Side-chain preferences of a minibinder against a DUF2635 domain

A tyrosine on a helix of the target, a DUF2635 domain-containing protein from Oxalobacteraceae, is the only aromatic residue in the site examined here. Around it lie a proline-bearing loop and a cluster of arginines and aspartates. All structures and outcomes are computed, so each verdict reflects a predicted interface rather than a measurement.

The target sequence is: MTEQKQITPRAGIIVPLPDGNGNLPPEGKALALTSYWYQRQRDGDVTIADLPVPATAPAEILPETPKTKSK

The starting binder, of 93 residues, is: SNSERRSVRIIIDKILNIAEKAFKKGIISKKDKKEIRRLIKELGRLLKEKGEDPREAEPLGYYMGHLFKRPDLSPEEKLRRVRNDLEELIELV

In silico complex, binder last:
């Protein structure tokens, strides 16, 4: 029904919501695109991306390091 | 129409004049806030006469207030952002 995007503020930047009801949360929010958000993206204050996909990276990704000796 | 576009241009120039002085000072008076709010409401009225959503102008007031809390931005950059937002409203009229 409503096309939404993930709109995320640049780190450390407080970006007001266009309706005056608070600020964009630092982790971002799924919101409908408007000219306001394009303007904020042009300014470099937010990023606009497709909605996040589930975190599907294997939880078992473990670094394998060669054995080292401390002698 | 040319008459409506001229009216919008006059309002935008007034907002920009107030904003430029305020950004250079780093503060905006209560009187100037009230005048900018009045001018933004007038922009909303003109948008409504063209069949547009009058709330297209509302975000500018909130965003201008935010810009005073951006010490990382120069006054010139703050003014450029406000000018660009306002000029996009002209395209709706």
């Amino acid at each position: 029904m409503t096309e939404q995007k993930q709109i995320t503020p640049r780190a450390g930047i407080i970006v007001p919501l266009p309706d005056g009801n608070g600020n964009l949360p630092p982790e971002g929010k799924a919101l409908a695109l408007t000219s306001y958000w394009y303007q904020r993206q042009r300014d470099g204050d937010v990023t606009i991306a497709d909605l996040p996909v589930p975190a599907t990276a294997p939880a078992e990704i473990l670094p394998e390091t060669p054995k080292t000796k401390s002698k | 129409s040319n008459s409506e576009r001229r009216s919008v241009r006059i309002i935008i120039d007034k907002i920009l004049n107030i904003a430029e002085k305020a950004f250079k000072k780093g503060i905006i008076s209560k009187k100037d806030k009230k005048e900018i709010r009045r001018l933004i409401k007038e922009l909303g009225r003109l948008l409504k006469e063209k069949g547009e959503d009058p709330r297209e102008a509302e975000p500018l007031g909130y965003y201008m207030g935010h810009l005073f809390k951006r010490p990382d931005l120069s006054p010139e950059e703050k003014l450029r952002r406000v000018r660009n937002d306002l000029e996009e409203l002209i395209e709706l009229v």

The binder meets the target through its third and fourth helices and the loop between them. Each design is built on the current lead, initially this starting binder, and compared with it.

The first design carries R81→S in the fourth helix. The binder's arginine rests against target D43, hydrogen bonds to its backbone and forms a salt bridge with target D45. The modelled interaction gets much weaker, and no reliable binding arrangement emerges. Serine probably lacks the reach and charge to serve these aspartates.

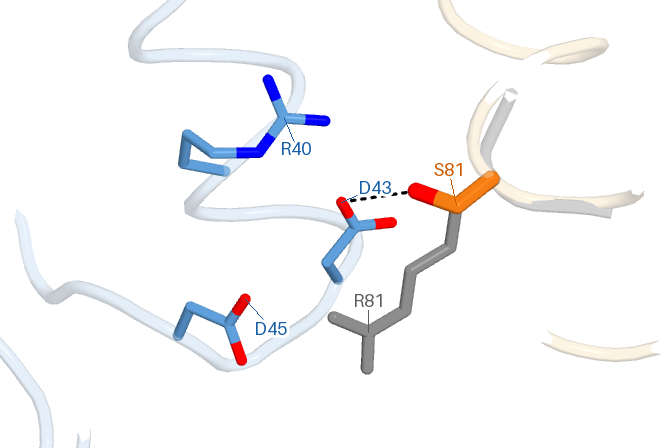
R81→S near target R40, D43 and D45, with the old side chain gray, the new one orange and target residues blue. Throughout, dashed lines are the polar contacts of just the one model drawn; the description keeps to bonds found in a majority of the models.

R81→M/D85→E/E88→A alters the same arginine together with binder D85 and E88, which touch target Q39 and pair with target R40 and R42, respectively. This design falls far behind in the prediction, with no dependable placement on the target. Lost charge pairing is a plausible cause, though the substitutions cannot be judged separately.

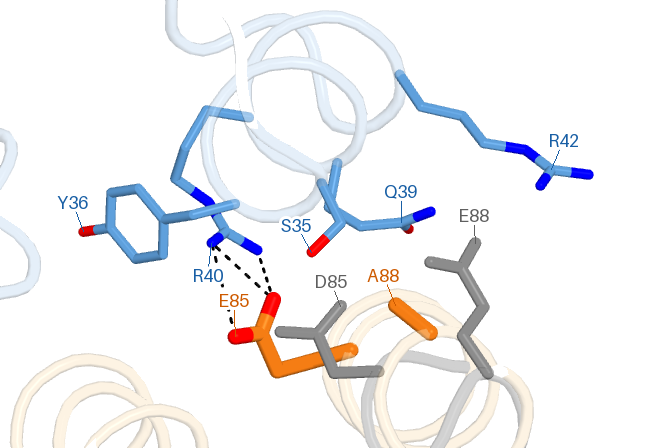
D85→E and E88→A near target S35, Y36, Q39, R40 and R42.

R81→Y puts an aromatic ring in place of the arginine facing target D43 and D45. It is expected to reduce affinity, and the complex is again uncertain. With small, hydrophobic and aromatic replacements all faring poorly, size alone seems unable to stand in for the positive charge.

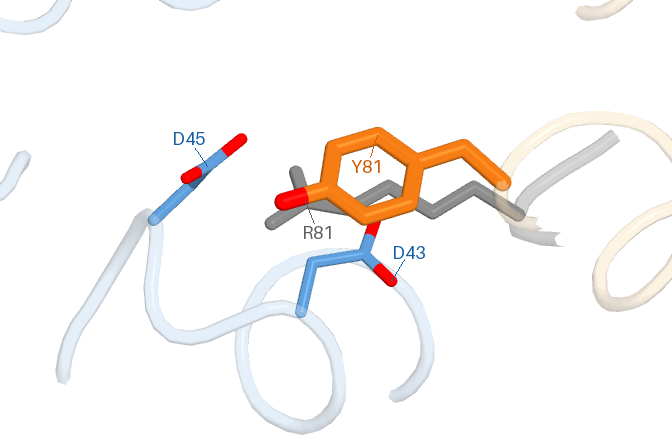
R81→Y beside target D43 and D45.

In the binder's loop, R70→N replaces an arginine that touches target I13 and pairs with target D45, but also lies near the like charge of target R10. The prediction is essentially unchanged. Asparagine makes no lasting contact, while binder Y63 gains contact with target Y36 and loses its hydrogen bond to target D43. The arginine's attraction and repulsion may roughly cancel.

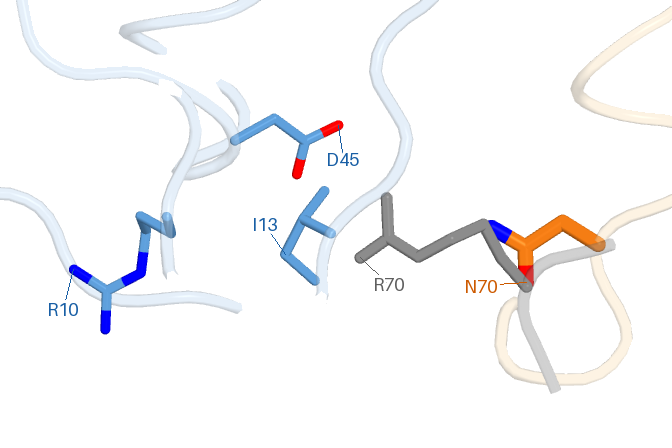
R70→N among target R10, I13 and D45.

E56→D shortens a third-helix side chain that hydrogen bonds to target S35. The design comes out level with the current lead. Aspartate keeps the bond, suggesting that either length can reach the serine.

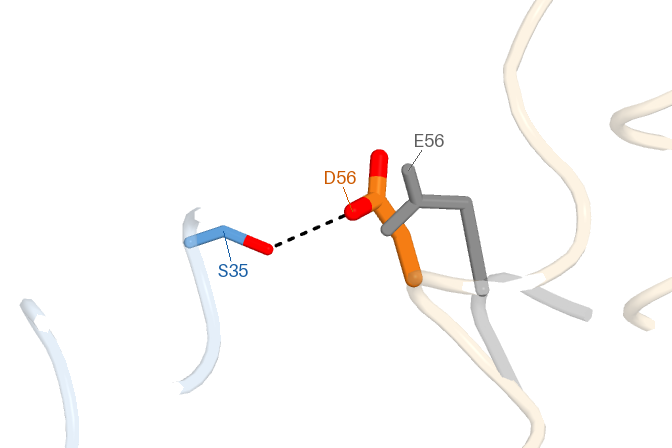
E56→D beside target S35.

Binder Y62 lies against G20 in the target's loop. With Y62→D, predicted affinity stays about the same. The aspartate has no persistent partner, and binder R81 adds a salt bridge to target D43. The ring's contact with glycine may contribute little, or its loss may be offset.

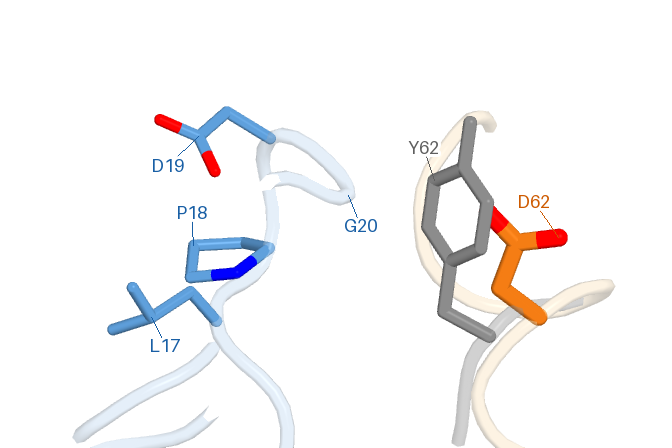
Y62→D near target L17, P18, D19 and G20.

P59→D replaces a third-helix proline that sits against target P18 and Y36. The modelled interaction holds steady. Aspartate touches only P18, but binder Y63 now meets Y36, perhaps compensating.

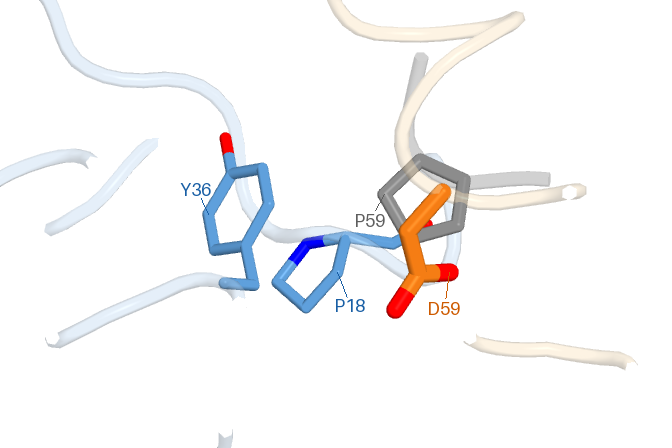
P59→D beside target P18 and Y36.

P59→T offers a different side chain to the same target pair, P18 and Y36. The modelled interaction gets much stronger, and this design becomes the current lead. Threonine keeps both contacts and hydrogen bonds to the backbone of P18. It probably suits the spot because its methyl group can lie against rings while its hydroxyl donates a bond that neither proline nor charged aspartate can. Binder Y63 also meets Y36 and binder R81 pairs with target D43, but both changes have appeared before without benefit.

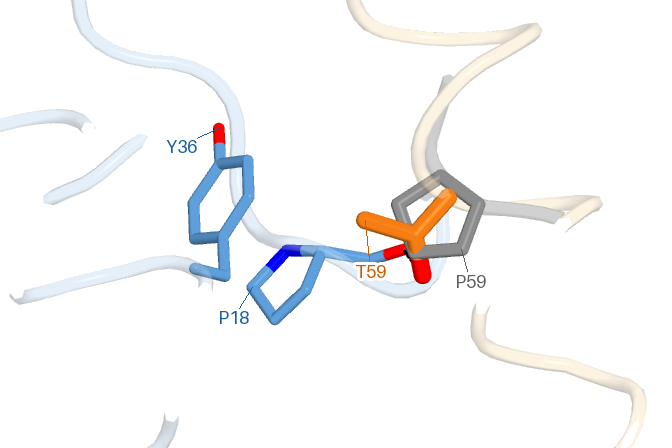
P59→T beside target P18 and Y36, with the old binder laid onto the new pose.

E87→W changes a fourth-helix residue with no regular target contact. Expected affinity hardly moves. Tryptophan finds no stable partner either, so its large surface apparently goes unused.

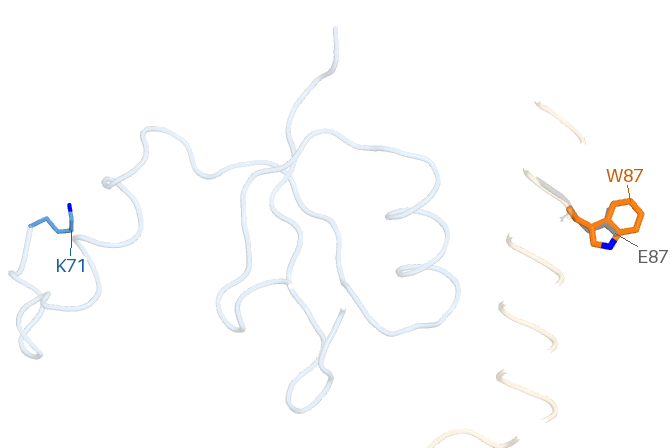
E87→W with target K71.

Next comes R80→Q/D85→E/E88→D. Binder R80 has no lasting contact, D85 now pairs with both target R40 and R42, and E88 bonds to target Q39 and R42. The design comes out behind in the prediction. D88 keeps those polar bonds, but E85 loses R42 and lies near the negative charge of target D43. Binder Y63 also leaves target Y36, and binder H66 loses its hydrogen bond to the backbone of target I14. The longer acid at 85 may fit less well, though it is not tested alone.

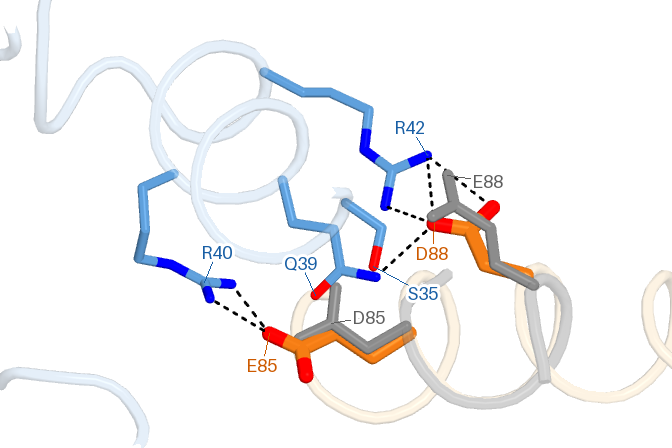
D85→E and E88→D near target S35, Q39, R40 and R42.

D85→F exchanges the binder aspartate that touches target Q39 and bridges R40 and R42 for a hydrophobic ring. A large drop in affinity is predicted. Phenylalanine meets target Y36, and a backbone hydrogen bond forms with Q39, but the salt bridges vanish and binder Y63 loses Y36. The new packing seems a poor trade for an acid between the arginines.

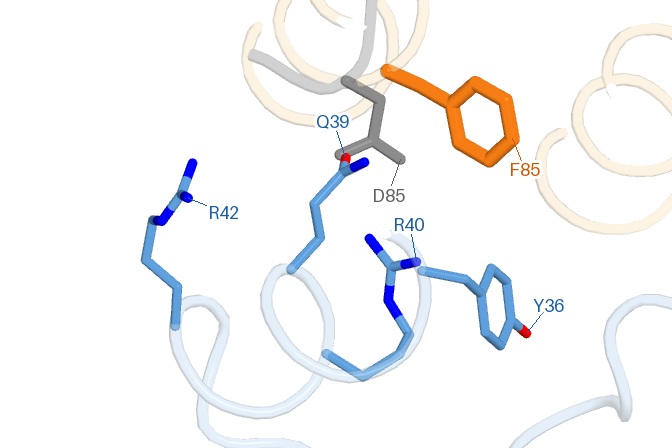
D85→F among target Y36, Q39, R40 and R42.

E56→V alters a binder glutamate that, in the current lead, only grazes target S35. The design is expected to enhance affinity and takes over as the current lead. Valine makes no consistent target contact, so the contacts do not explain the gain.

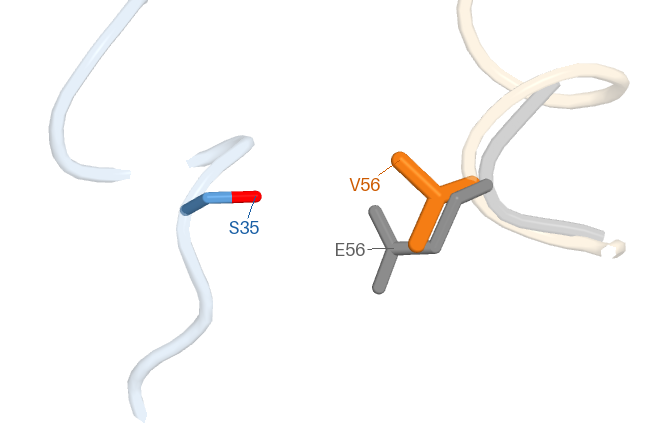
E56→V near target S35.

R70→Y returns to the binder's loop arginine, which touches target I13 and pairs with D45 close to R10. The modelled interaction weakens sharply. Tyrosine hydrogen bonds to D45 but gives up the salt bridge and the I13 contact. Since asparagine gave these up without penalty, albeit in the starting binder, the bulky ring may be the difficulty.

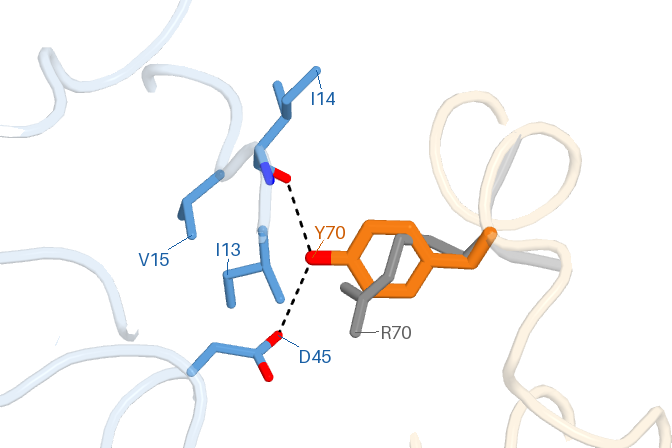
R70→Y near target I13, I14, V15 and D45.

E58→R reverses the charge of a third-helix residue that has no steady partner on the target. The prediction shows little difference. Arginine likewise stays out of contact, presumably too distant for its charge to matter.

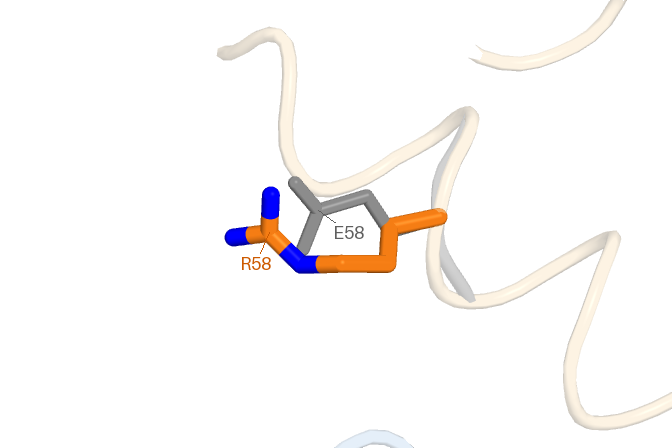
E58→R, with no target residue close enough to be drawn.

E4→I/A19→L/E88→D combines substitutions at first-helix positions that do not engage the target with a shortening of the glutamate bonded to target Q39 and R42. It comes out ahead in the prediction and becomes the current lead. D88 preserves the hydrogen bond and salt bridge, I4 and L19 remain off the interface, and binder Y63 gains contact with target P16. No single substitution can be credited, especially as E88→D also appeared in a design that fell behind.

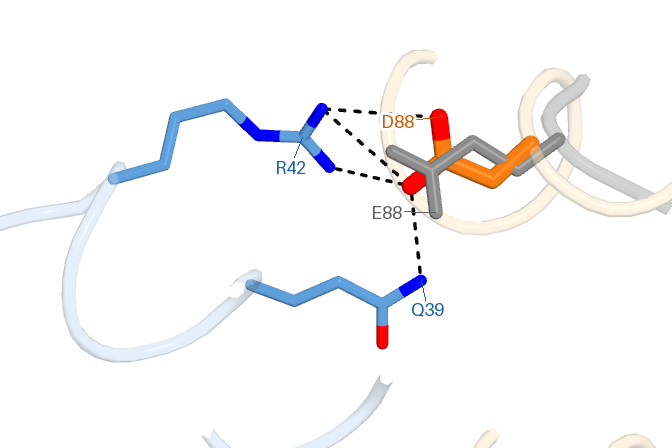
E88→D beside target Q39 and R42.

Y63→E replaces the third-helix tyrosine that lies against target P16, Y36 and R40. The modelled interaction gets weaker. Glutamate forms a salt bridge with R40, but loses P16 and Y36 and approaches the negative charge of target D43. The added ion pair probably cannot repay the lost packing and the repulsion.

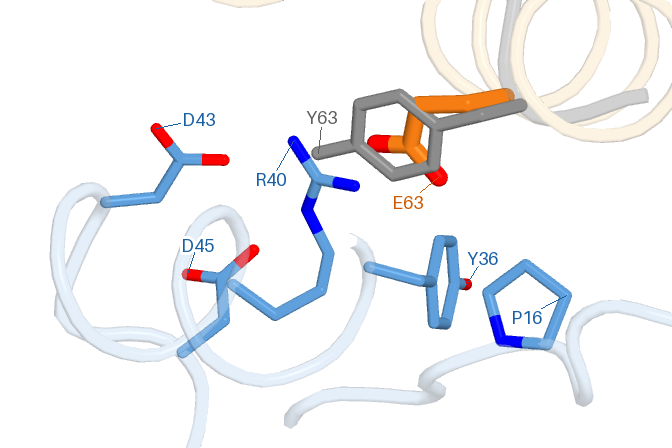
Y63→E among target P16, Y36, R40, D43 and D45.

The best design overall therefore carries E4→I/A19→L/E56→V/P59→T/E88→D. It is far ahead of the starting binder in the prediction, and its interface is modelled with confidence.

Its sequence is: SNSIRRSVRIIIDKILNILEKAFKKGIISKKDKKEIRRLIKELGRLLKEKGEDPRVAETLGYYMGHLFKRPDLSPEEKLRRVRNDLEDLIELV

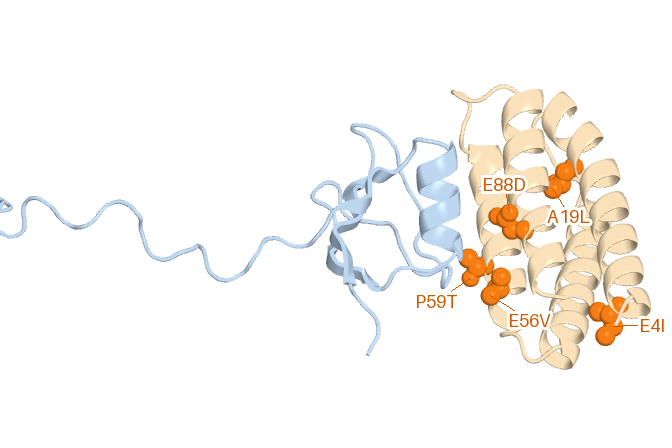
The final complex, with the target pale blue, the binder pale orange and side chains that differ from the start as orange spheres.

Against this target, the predictions favor close packing around the prolines and tyrosine, with complementary charges alongside. On the binder's third helix, they favor threonine at 59, touching target P18 and Y36 while bonding to the P18 backbone, and tyrosine at 63, spanning target P16, Y36 and R40. Binder H66 bonds to the backbone of target I14, but its importance is untested. On the fourth helix, they favor arginine at 81 for target D43 and D45, and aspartate at 85 for target R40 and R42. Either acid at 88 can reach target Q39 and R42.

Binder positions 58, 62 and 87 tolerate the changes tried, and valine is preferred at 56 for reasons that remain unclear. The predictions argue against an uncharged residue at 81, an aromatic ring at 70 or 85, and exchanging the ring at 63 for an acid.